Tuning a nanobody against a HicB family antitoxin

The target is a HicB family antitoxin from a type II toxin-antitoxin system of a Patescibacteria bacterium, possibly a single domain of it.

Target sequence: MTNNLNLNLSVSIFKEGKYFIAYSSALDISTAGKTFEESKKRFNEVVQIFFEETSKKGKLEETLSNLGWQKIKQQWSPPTFISHIQEEIRVQVPA

The starting design is a 122-residue nanobody: QVQLQESGGGLVQAGDSLRLSCTTSGSSISIFHMGWFRQAPGEEREFGASIRTNGRTNYADSVKGRFTISRDNAKNTVYLQMNSLKAEDTAVYYCAASLRSSGFRAETALYWGQGTQVTVSS

Folding the sequences together gives this model.
């Protein structure tokens, strides 16, 4: 494990009821806070826990590979983020 | 160091109710999705119920309607209320904590308790 690992991750924050949910699709992790700022703080905590615990178990490379990360030139890269799009989609739901 | 400790197991008769508790030390449960698995003798550990950080719950079909999972973040405790118990509910029940969003699965859980035995006599 290196001493420091700097990551740029796309994080989605949703409001669901009274909770702010912080979600990362690259890591498939989420947590919640009662405020926007709390959810951001808790997200940073859970990312740290994720890397520490998967490394301790010897499962970091397997876990990242299963999440679509690639090891290129001895460095792990998350799936390439292309875009976030909001579109109107019409669906017909059976009654 | 995060530690989970189950309690409340025991011997009961079919039709009875039992409440399990899982108390967490070393971290707040507020950042984790929490859940219960169970393992009968000679079988693999199977999912029972989970509760997300926002309170959303999920249940295995075999316990849906009979079991209720809840969390009390202030007490760092997760509960499993088990009603209408059946002989097939006999198992060691394990509390687990996970960060994963897409599902509560044994292979991705980060922390486990030691387990508490529940025995349901017919």
């Amino acid at each position: 494990m290196t001493n420091n690992l700097n990551l740029n991750l796309s994080v989605s924050i949703f409001k669901e009821g009274k909770y702010f949910i912080a979600y990362s699709s690259a890591l498939d992790i989420s947590t919640a806070g009662k405020t926007f700022e709390e959810s951001k703080k808790r997200f940073n905590e859970v990312v740290q826990i994720f890397f520490e615990e998967t490394s301790k178990k010897g499962k970091l490379e397997e876990t990242l590979s299963n999440l679509g990360w690639q090891k290129i030139k001895q460095q792990w890269s998350p799936p390439t983020f292309i875009s976030h799009i909001q579109e109107e989609i019409r669906v017909q739901v059976p009654a | 160091q995060v530690q989970l400790q189950e309690s409340g197991g025991g011997l009961v008769q079919a039709g009875d109710s039992l409440r399990l508790s899982c108390t967490t030390s070393g971290s707040s449960i507020s950042i984790f999705h929490m859940g219960w698995f169970r393992q009968a003798p000679g079988e693999e550990r199977e999912f029972g119920a989970s509760i997300r950080t926002n309170g959303r719950t999920n249940y295995a079909d075999s316990v849906k309607g009979r079991f209720t999972i809840s969390r009390d973040n202030a007490k760092n405790t997760v509960y499993l209320q088990m009603n209408s118990l059946k002989a097939e509910d006999t198992a060691v029940y394990y509390c687990a904590a996970s960060l994963r969003s897409s599902g509560f699965r044994a292979e991705t859980a980060l922390y486990w308790g030691q387990g508490t035995q529940v025995t349901v006599s017919s």

Residues are numbered sequentially along each chain, not by an antibody scheme. All structures and binding effects here are computed, not measured in a laboratory.

The nanobody sits across a target strand, Asp28 to Ala32, and the helical surface beside it. Its CDR3 makes backbone hydrogen bonds with the strand and reaches the helical residues, CDR1 touches both regions, and CDR2 extends toward target Glu16, Tyr19 and Ile21. Each mutant is built on, and compared with, the best design so far, called the incumbent.

Problem. Binder Ser101, in CDR3, packs against target Tyr23, Asp28 and Ile29, pairs backbones with Asp28 and hydrogen-bonds to target Ser30. What does p.Ser101Ala do?

Solution. The mutant is predicted to bind more tightly and becomes the incumbent. Alanine gives up the bond to Ser30 but keeps the backbone pairing and the packing on Tyr23 and Ile29. A methyl group probably suits these nonpolar neighbors better than a hydroxyl does.

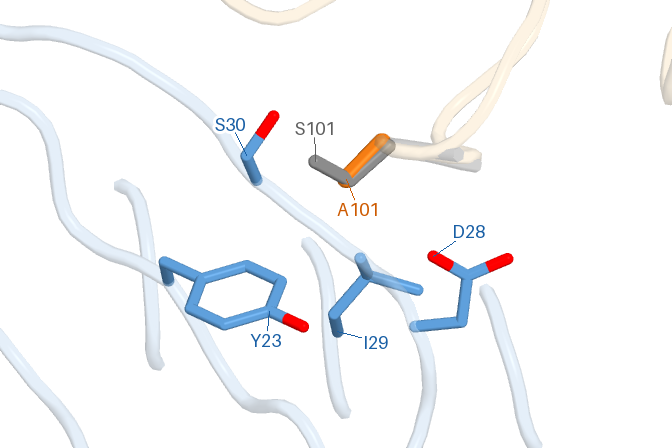
Binder substitution p.Ser101Ala near target Tyr23, Asp28, Ile29 and Ser30, with the old side chain gray, the new one orange and target residues blue. Dashes in these pictures mark polar contacts in a single prediction; the text follows the consensus of the predictions, so the two can differ.

Problem. In CDR2, binder Arg52 hydrogen-bonds to target Ser30. How does p.Arg52Asn fare?

Solution. Predicted binding is about the same, so the incumbent stays. The shorter asparagine makes no steady target contact, suggesting that the arginine's bond adds little.

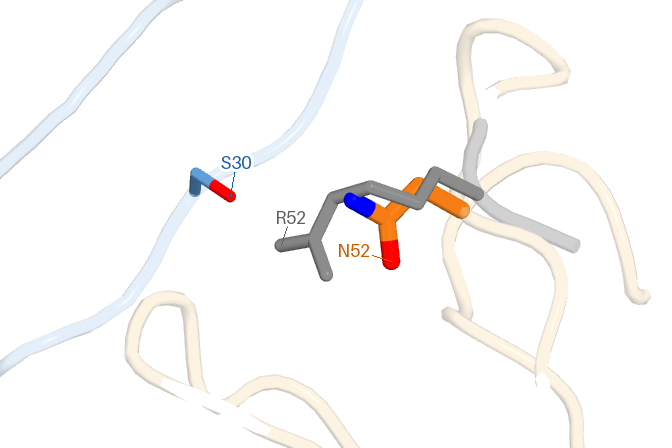
Binder substitution p.Arg52Asn with target Ser30.

Problem. Binder Tyr111, in CDR3, lies against Glu53 on the target's helical surface and hydrogen-bonds to it. What follows from p.Tyr111His?

Solution. The calculation strongly disfavors this mutant, and it is dropped. The binder cannot be placed with confidence, so its new contacts are unknown. Histidine may be too short to reproduce tyrosine's packing and hydrogen bond.

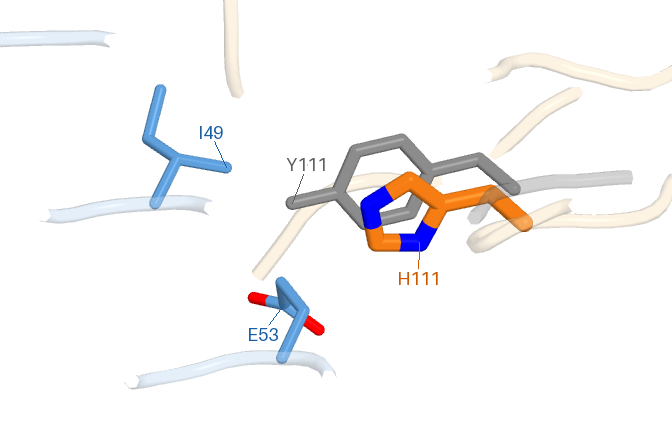
Binder substitution p.Tyr111His with target Ile49 and Glu53.

Problem. Binder Leu99, in CDR3, rests on a hydrophobic patch of target Ile29, Val46, Ile49 and Phe50, and pairs backbones with target Ser30. What is the effect of p.Leu99Met?

Solution. The calculation has no real preference, and leucine stays. Methionine, similarly bulky and nonpolar, keeps the same contacts. Elsewhere, binder Phe32 gains packing on target Ile49 and binder Ala101 a backbone hydrogen bond to target Asp28, while binder Ser30 loses its bond to target Arg42.

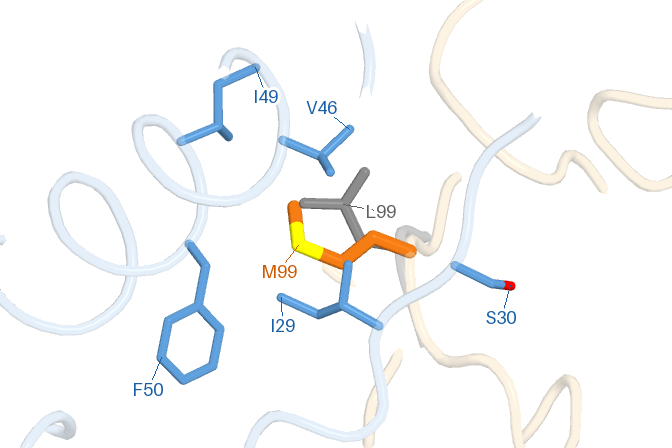
Binder substitution p.Leu99Met among target Ile29, Ser30, Val46, Ile49 and Phe50.

Problem. In the incumbent's CDR3, Ala109 only grazes target Lys57, while the backbone of Leu110 hydrogen-bonds to that lysine. How do p.Ala109Val and p.Leu110Tyr fare together?

Solution. This mutant is expected to be a weaker binder and is set aside. Val109 remains peripheral. Tyr110 keeps the backbone bond and packs on target Ile49, Phe50 and Glu53. Binder Phe32 gains contact with Ile49, but binder Leu99 loses Phe50. The new ring may compete with Leu99 for space, though neither substitution is tested alone.

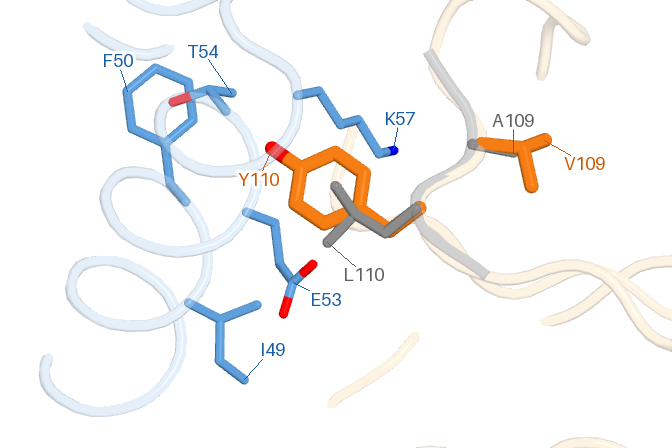
Binder substitutions p.Leu110Tyr and p.Ala109Val with target Ile49, Phe50, Glu53, Thr54 and Lys57.

Problem. Binder Ser102, in CDR3, hydrogen-bonds to target Asp28 through both backbone and side chain. What does p.Ser102Thr do?

Solution. Computed binding is essentially unchanged, and serine stays. Threonine keeps a hydroxyl and the same bonds, and its added packing on Asp28 seems to be worth little.

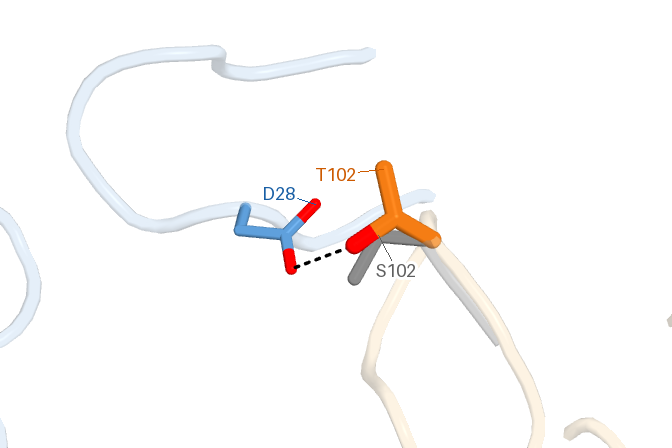
Binder substitution p.Ser102Thr beside target Asp28.

Problem. Binder Leu99 still covers target Ile29, Val46, Ile49 and Phe50. How does p.Leu99Val compare?

Solution. The calculation favors valine, which joins Ala101 in the incumbent. It keeps the backbone pairing with target Ser30 and all the packing except that on Ile49, which binder Phe32 now touches. That Phe32 contact also appears with methionine, so it is unlikely to explain the gain alone. Compact, beta-branched valine may better suit a backbone paired with a strand.

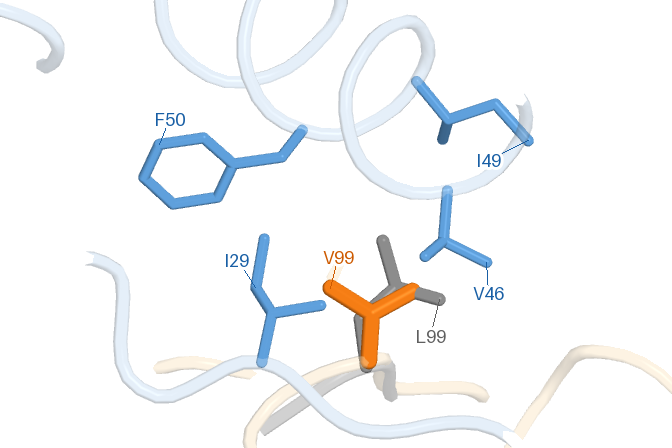
Binder substitution p.Leu99Val among target Ile29, Val46, Ile49 and Phe50.

Problem. Binder Arg52 retains its hydrogen bond to target Ser30. What happens with the nonpolar substitution p.Arg52Leu?

Solution. The mutant is predicted to bind about as tightly as the incumbent and is not adopted. Like asparagine, leucine has no lasting contact with the target, so neither the charge nor the bond appears necessary.

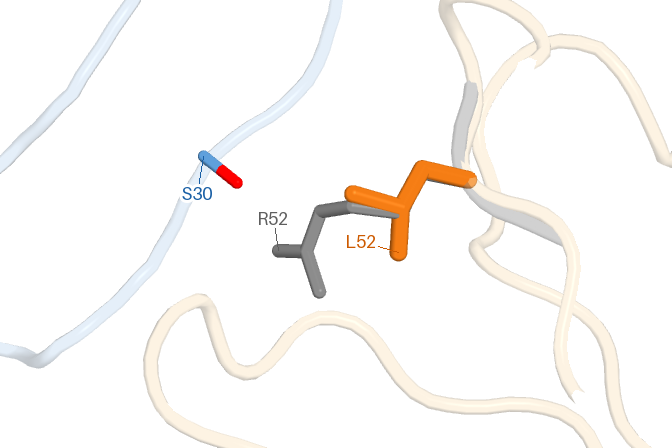
Binder substitution p.Arg52Leu with target Ser30.

Problem. Binder Ile31, in CDR1, packs on target Arg42 and Val46, and its backbone hydrogen-bonds to target Thr31. What does p.Ile31Leu do?

Solution. A stronger binder is expected, and this mutant becomes the incumbent. Leucine keeps those contacts and also reaches target Glu45. Branching farther from the backbone probably lets the same volume fit the helix better.

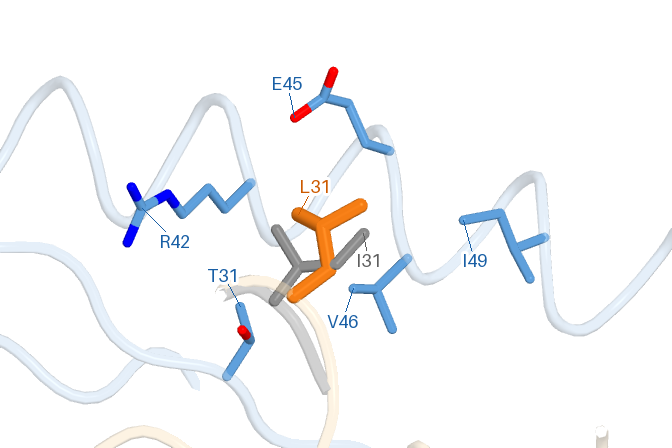
Binder substitution p.Ile31Leu with target Thr31, Arg42, Glu45, Val46 and Ile49.

Problem. Binder Leu31 now lies against target Arg42, Glu45 and Val46, with its backbone bonded to target Thr31. How does p.Leu31Phe fare?

Solution. It is predicted to bind much more weakly, so leucine stays. Phenylalanine still touches Glu45 and Val46 but loses Arg42 and the backbone bond, and binder Thr53 no longer packs on target Thr31. The ring is probably too bulky and pushes the binder off the strand.

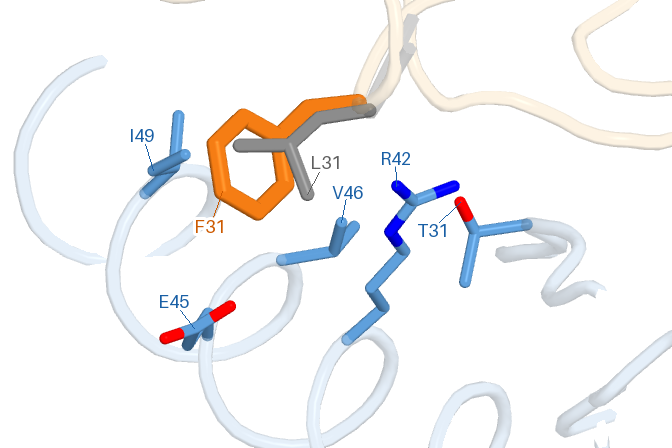
Binder substitution p.Leu31Phe with target Thr31, Arg42, Glu45, Val46 and Ile49.

Problem. Binder Arg56, in CDR2, forms a salt bridge with target Glu16, and binder Ser102 hydrogen-bonds to target Asp28. What comes of combining p.Arg56Ser and p.Ser102Met?

Solution. The pair is heavily disfavored by the calculation and is discarded. Ser56 has no steady target contact. Met102 packs on target Tyr23 and Asp28 and keeps the backbone bond, but lacks the hydroxyl's bond. Binder Ala101 also loses target Ile29. Either lost polar interaction could matter, and this mutant cannot separate them.

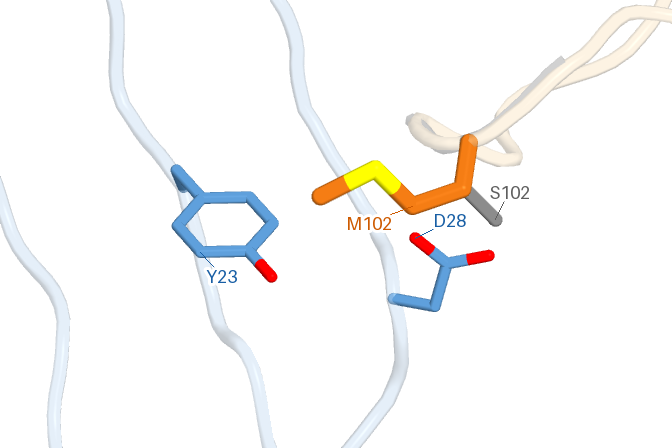
Binder substitution p.Ser102Met with target Tyr23 and Asp28.

Problem. Binder His33, in CDR1, hydrogen-bonds to both the backbone and the side chain of target Ser30. What does p.His33Met do?

Solution. Weaker binding is predicted, and histidine stays. Methionine does not hold on to the target, binder Arg52 loses its bond to Ser30, and binder Thr53 its packing on target Thr31. The histidine's hydrogen bonds likely help seat this region.

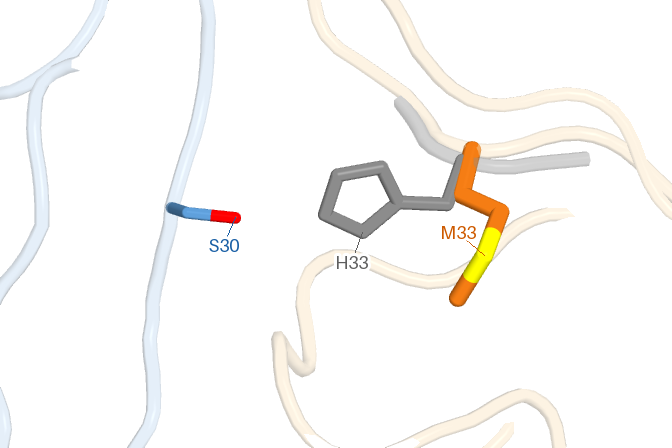
Binder substitution p.His33Met with target Ser30.

Problem. Binder Ala101 packs on target Tyr23, Asp28 and Ile29 and pairs backbones with Asp28. How does p.Ala101Ile compare?

Solution. This is expected to be a far weaker binder and is not kept. Isoleucine preserves the pairing and touches Tyr23, Asp28 and target Ser30, but not Ile29. Again, binder Arg52 and Thr53 lose their contacts with target Ser30 and Thr31, respectively. Taken with the serine result, this suggests a site that prefers a nonpolar side chain but has very little room.

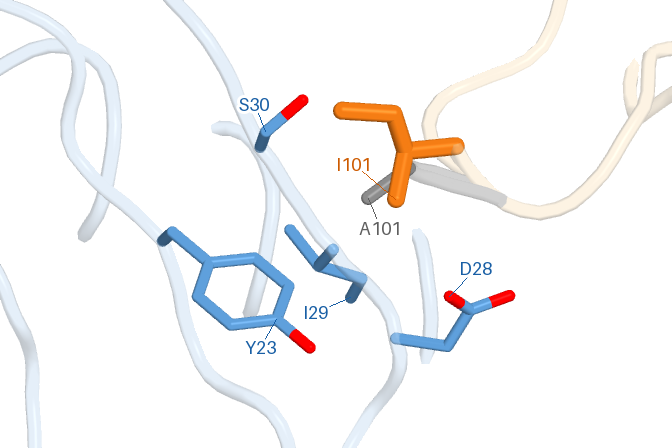
Binder substitution p.Ala101Ile among target Tyr23, Asp28, Ile29 and Ser30.

Problem. Binder Arg52 hydrogen-bonds to target Ser30, and the backbone of binder Leu110 to target Lys57. What do p.Arg52Lys and p.Leu110Trp do together?

Solution. Predicted binding falls sharply, and the incumbent stands. Lys52 makes no stable target contact. Trp110 packs on target Phe50, Glu53 and Thr54 but loses the Lys57 bond, while binder Val99 loses Phe50. Since position 52 tolerates other changes, crowding by tryptophan is the likelier cause, though it is not isolated.

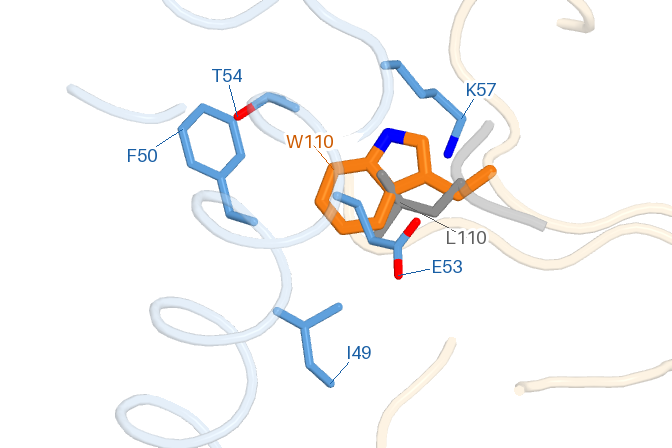
Binder substitution p.Leu110Trp with target Ile49, Phe50, Glu53, Thr54 and Lys57.

Problem. Binder His33 still hydrogen-bonds to target Ser30. What is the effect of p.His33Asp?

Solution. The calculation disfavors aspartate, so histidine remains. Asp33 has no steady target contact, and binder Thr53 loses its packing on target Thr31, although binder Ala101 gains a backbone bond to target Asp28. Polarity alone seems insufficient: histidine has a reach and a hydrogen-bond donor that neither replacement offers in combination.

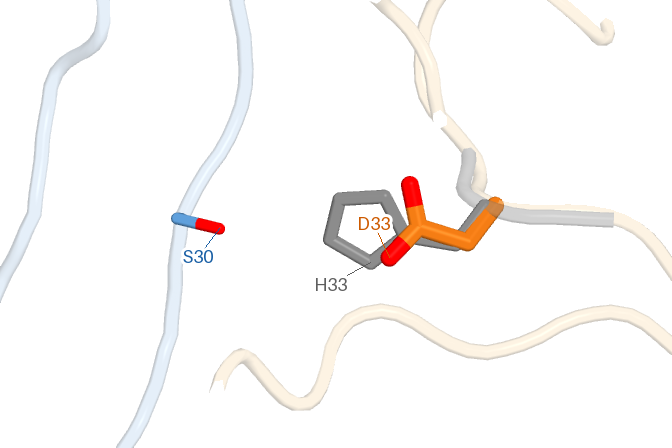
Binder substitution p.His33Asp with target Ser30.

Problem. Binder Ser30, in CDR1, now only brushes target Thr31, Ala32 and Arg42. Binder Asn54, in CDR2, hydrogen-bonds to target Glu16 and packs on Tyr19 and Ile21. How do p.Ser30Ala and p.Asn54Gly fare together?

Solution. The mutant is predicted to bind more tightly and becomes the incumbent. Ala30 stays marginal, Gly54 scarcely touches target Tyr19, Ile21 and Ala32, and binder His33 gains packing on target Ser30. The contacts do not readily explain the gain. Glycine may let the loop settle more easily, but neither substitution can be credited alone.

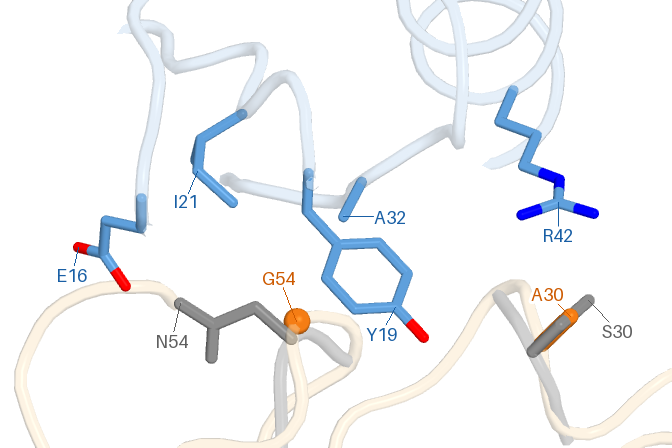
Binder substitutions p.Asn54Gly and p.Ser30Ala with target Glu16, Tyr19, Ile21, Ala32 and Arg42.

This incumbent is the best design overall, carrying p.Ser30Ala, p.Ile31Leu, p.Asn54Gly, p.Leu99Val and p.Ser101Ala. It is expected to be a far stronger binder than the starting design, and its interface is modelled with confidence.

Final sequence: QVQLQESGGGLVQAGDSLRLSCTTSGSSIALFHMGWFRQAPGEEREFGASIRTGGRTNYADSVKGRFTISRDNAKNTVYLQMNSLKAEDTAVYYCAASVRASGFRAETALYWGQGTQVTVSS

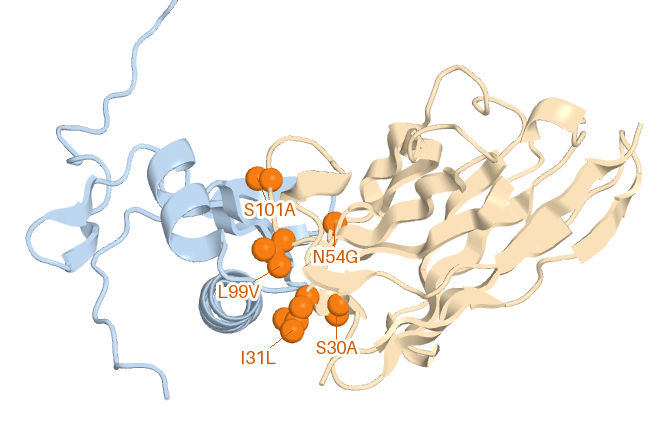
The whole final complex, with the target pale blue, the binder pale orange and side chains that differ from the start as orange spheres.

Against this target, the predictions favor a binder that holds the Asp28 to Ala32 strand through hydrogen bonds and fits modest nonpolar side chains around it. On the binder, that means alanine at 101 against target Tyr23 and Ile29, valine at 99 on target Ile29, Val46 and Phe50, and leucine at 31 along the helix, with Phe32 covering target Ile49.

Among polar contacts, they favor binder His33 for target Ser30 and binder Tyr111 for target Glu53. Serine or threonine at 102 suits target Asp28, and binder Arg56 is best kept for target Glu16, though its removal is tested only in a pair. Binder Arg100 and Thr53 also grip the strand but are never varied. Position 52 is tolerant, and Ala30 with Gly54 is favored as a pair.

The predictions argue against bulk at binder positions 31 and 101, against replacing His33 or Tyr111 and, less certainly, against aromatic rings at 110. On this surface they reward a close fit that preserves the backbone hydrogen bonds more than a larger side chain.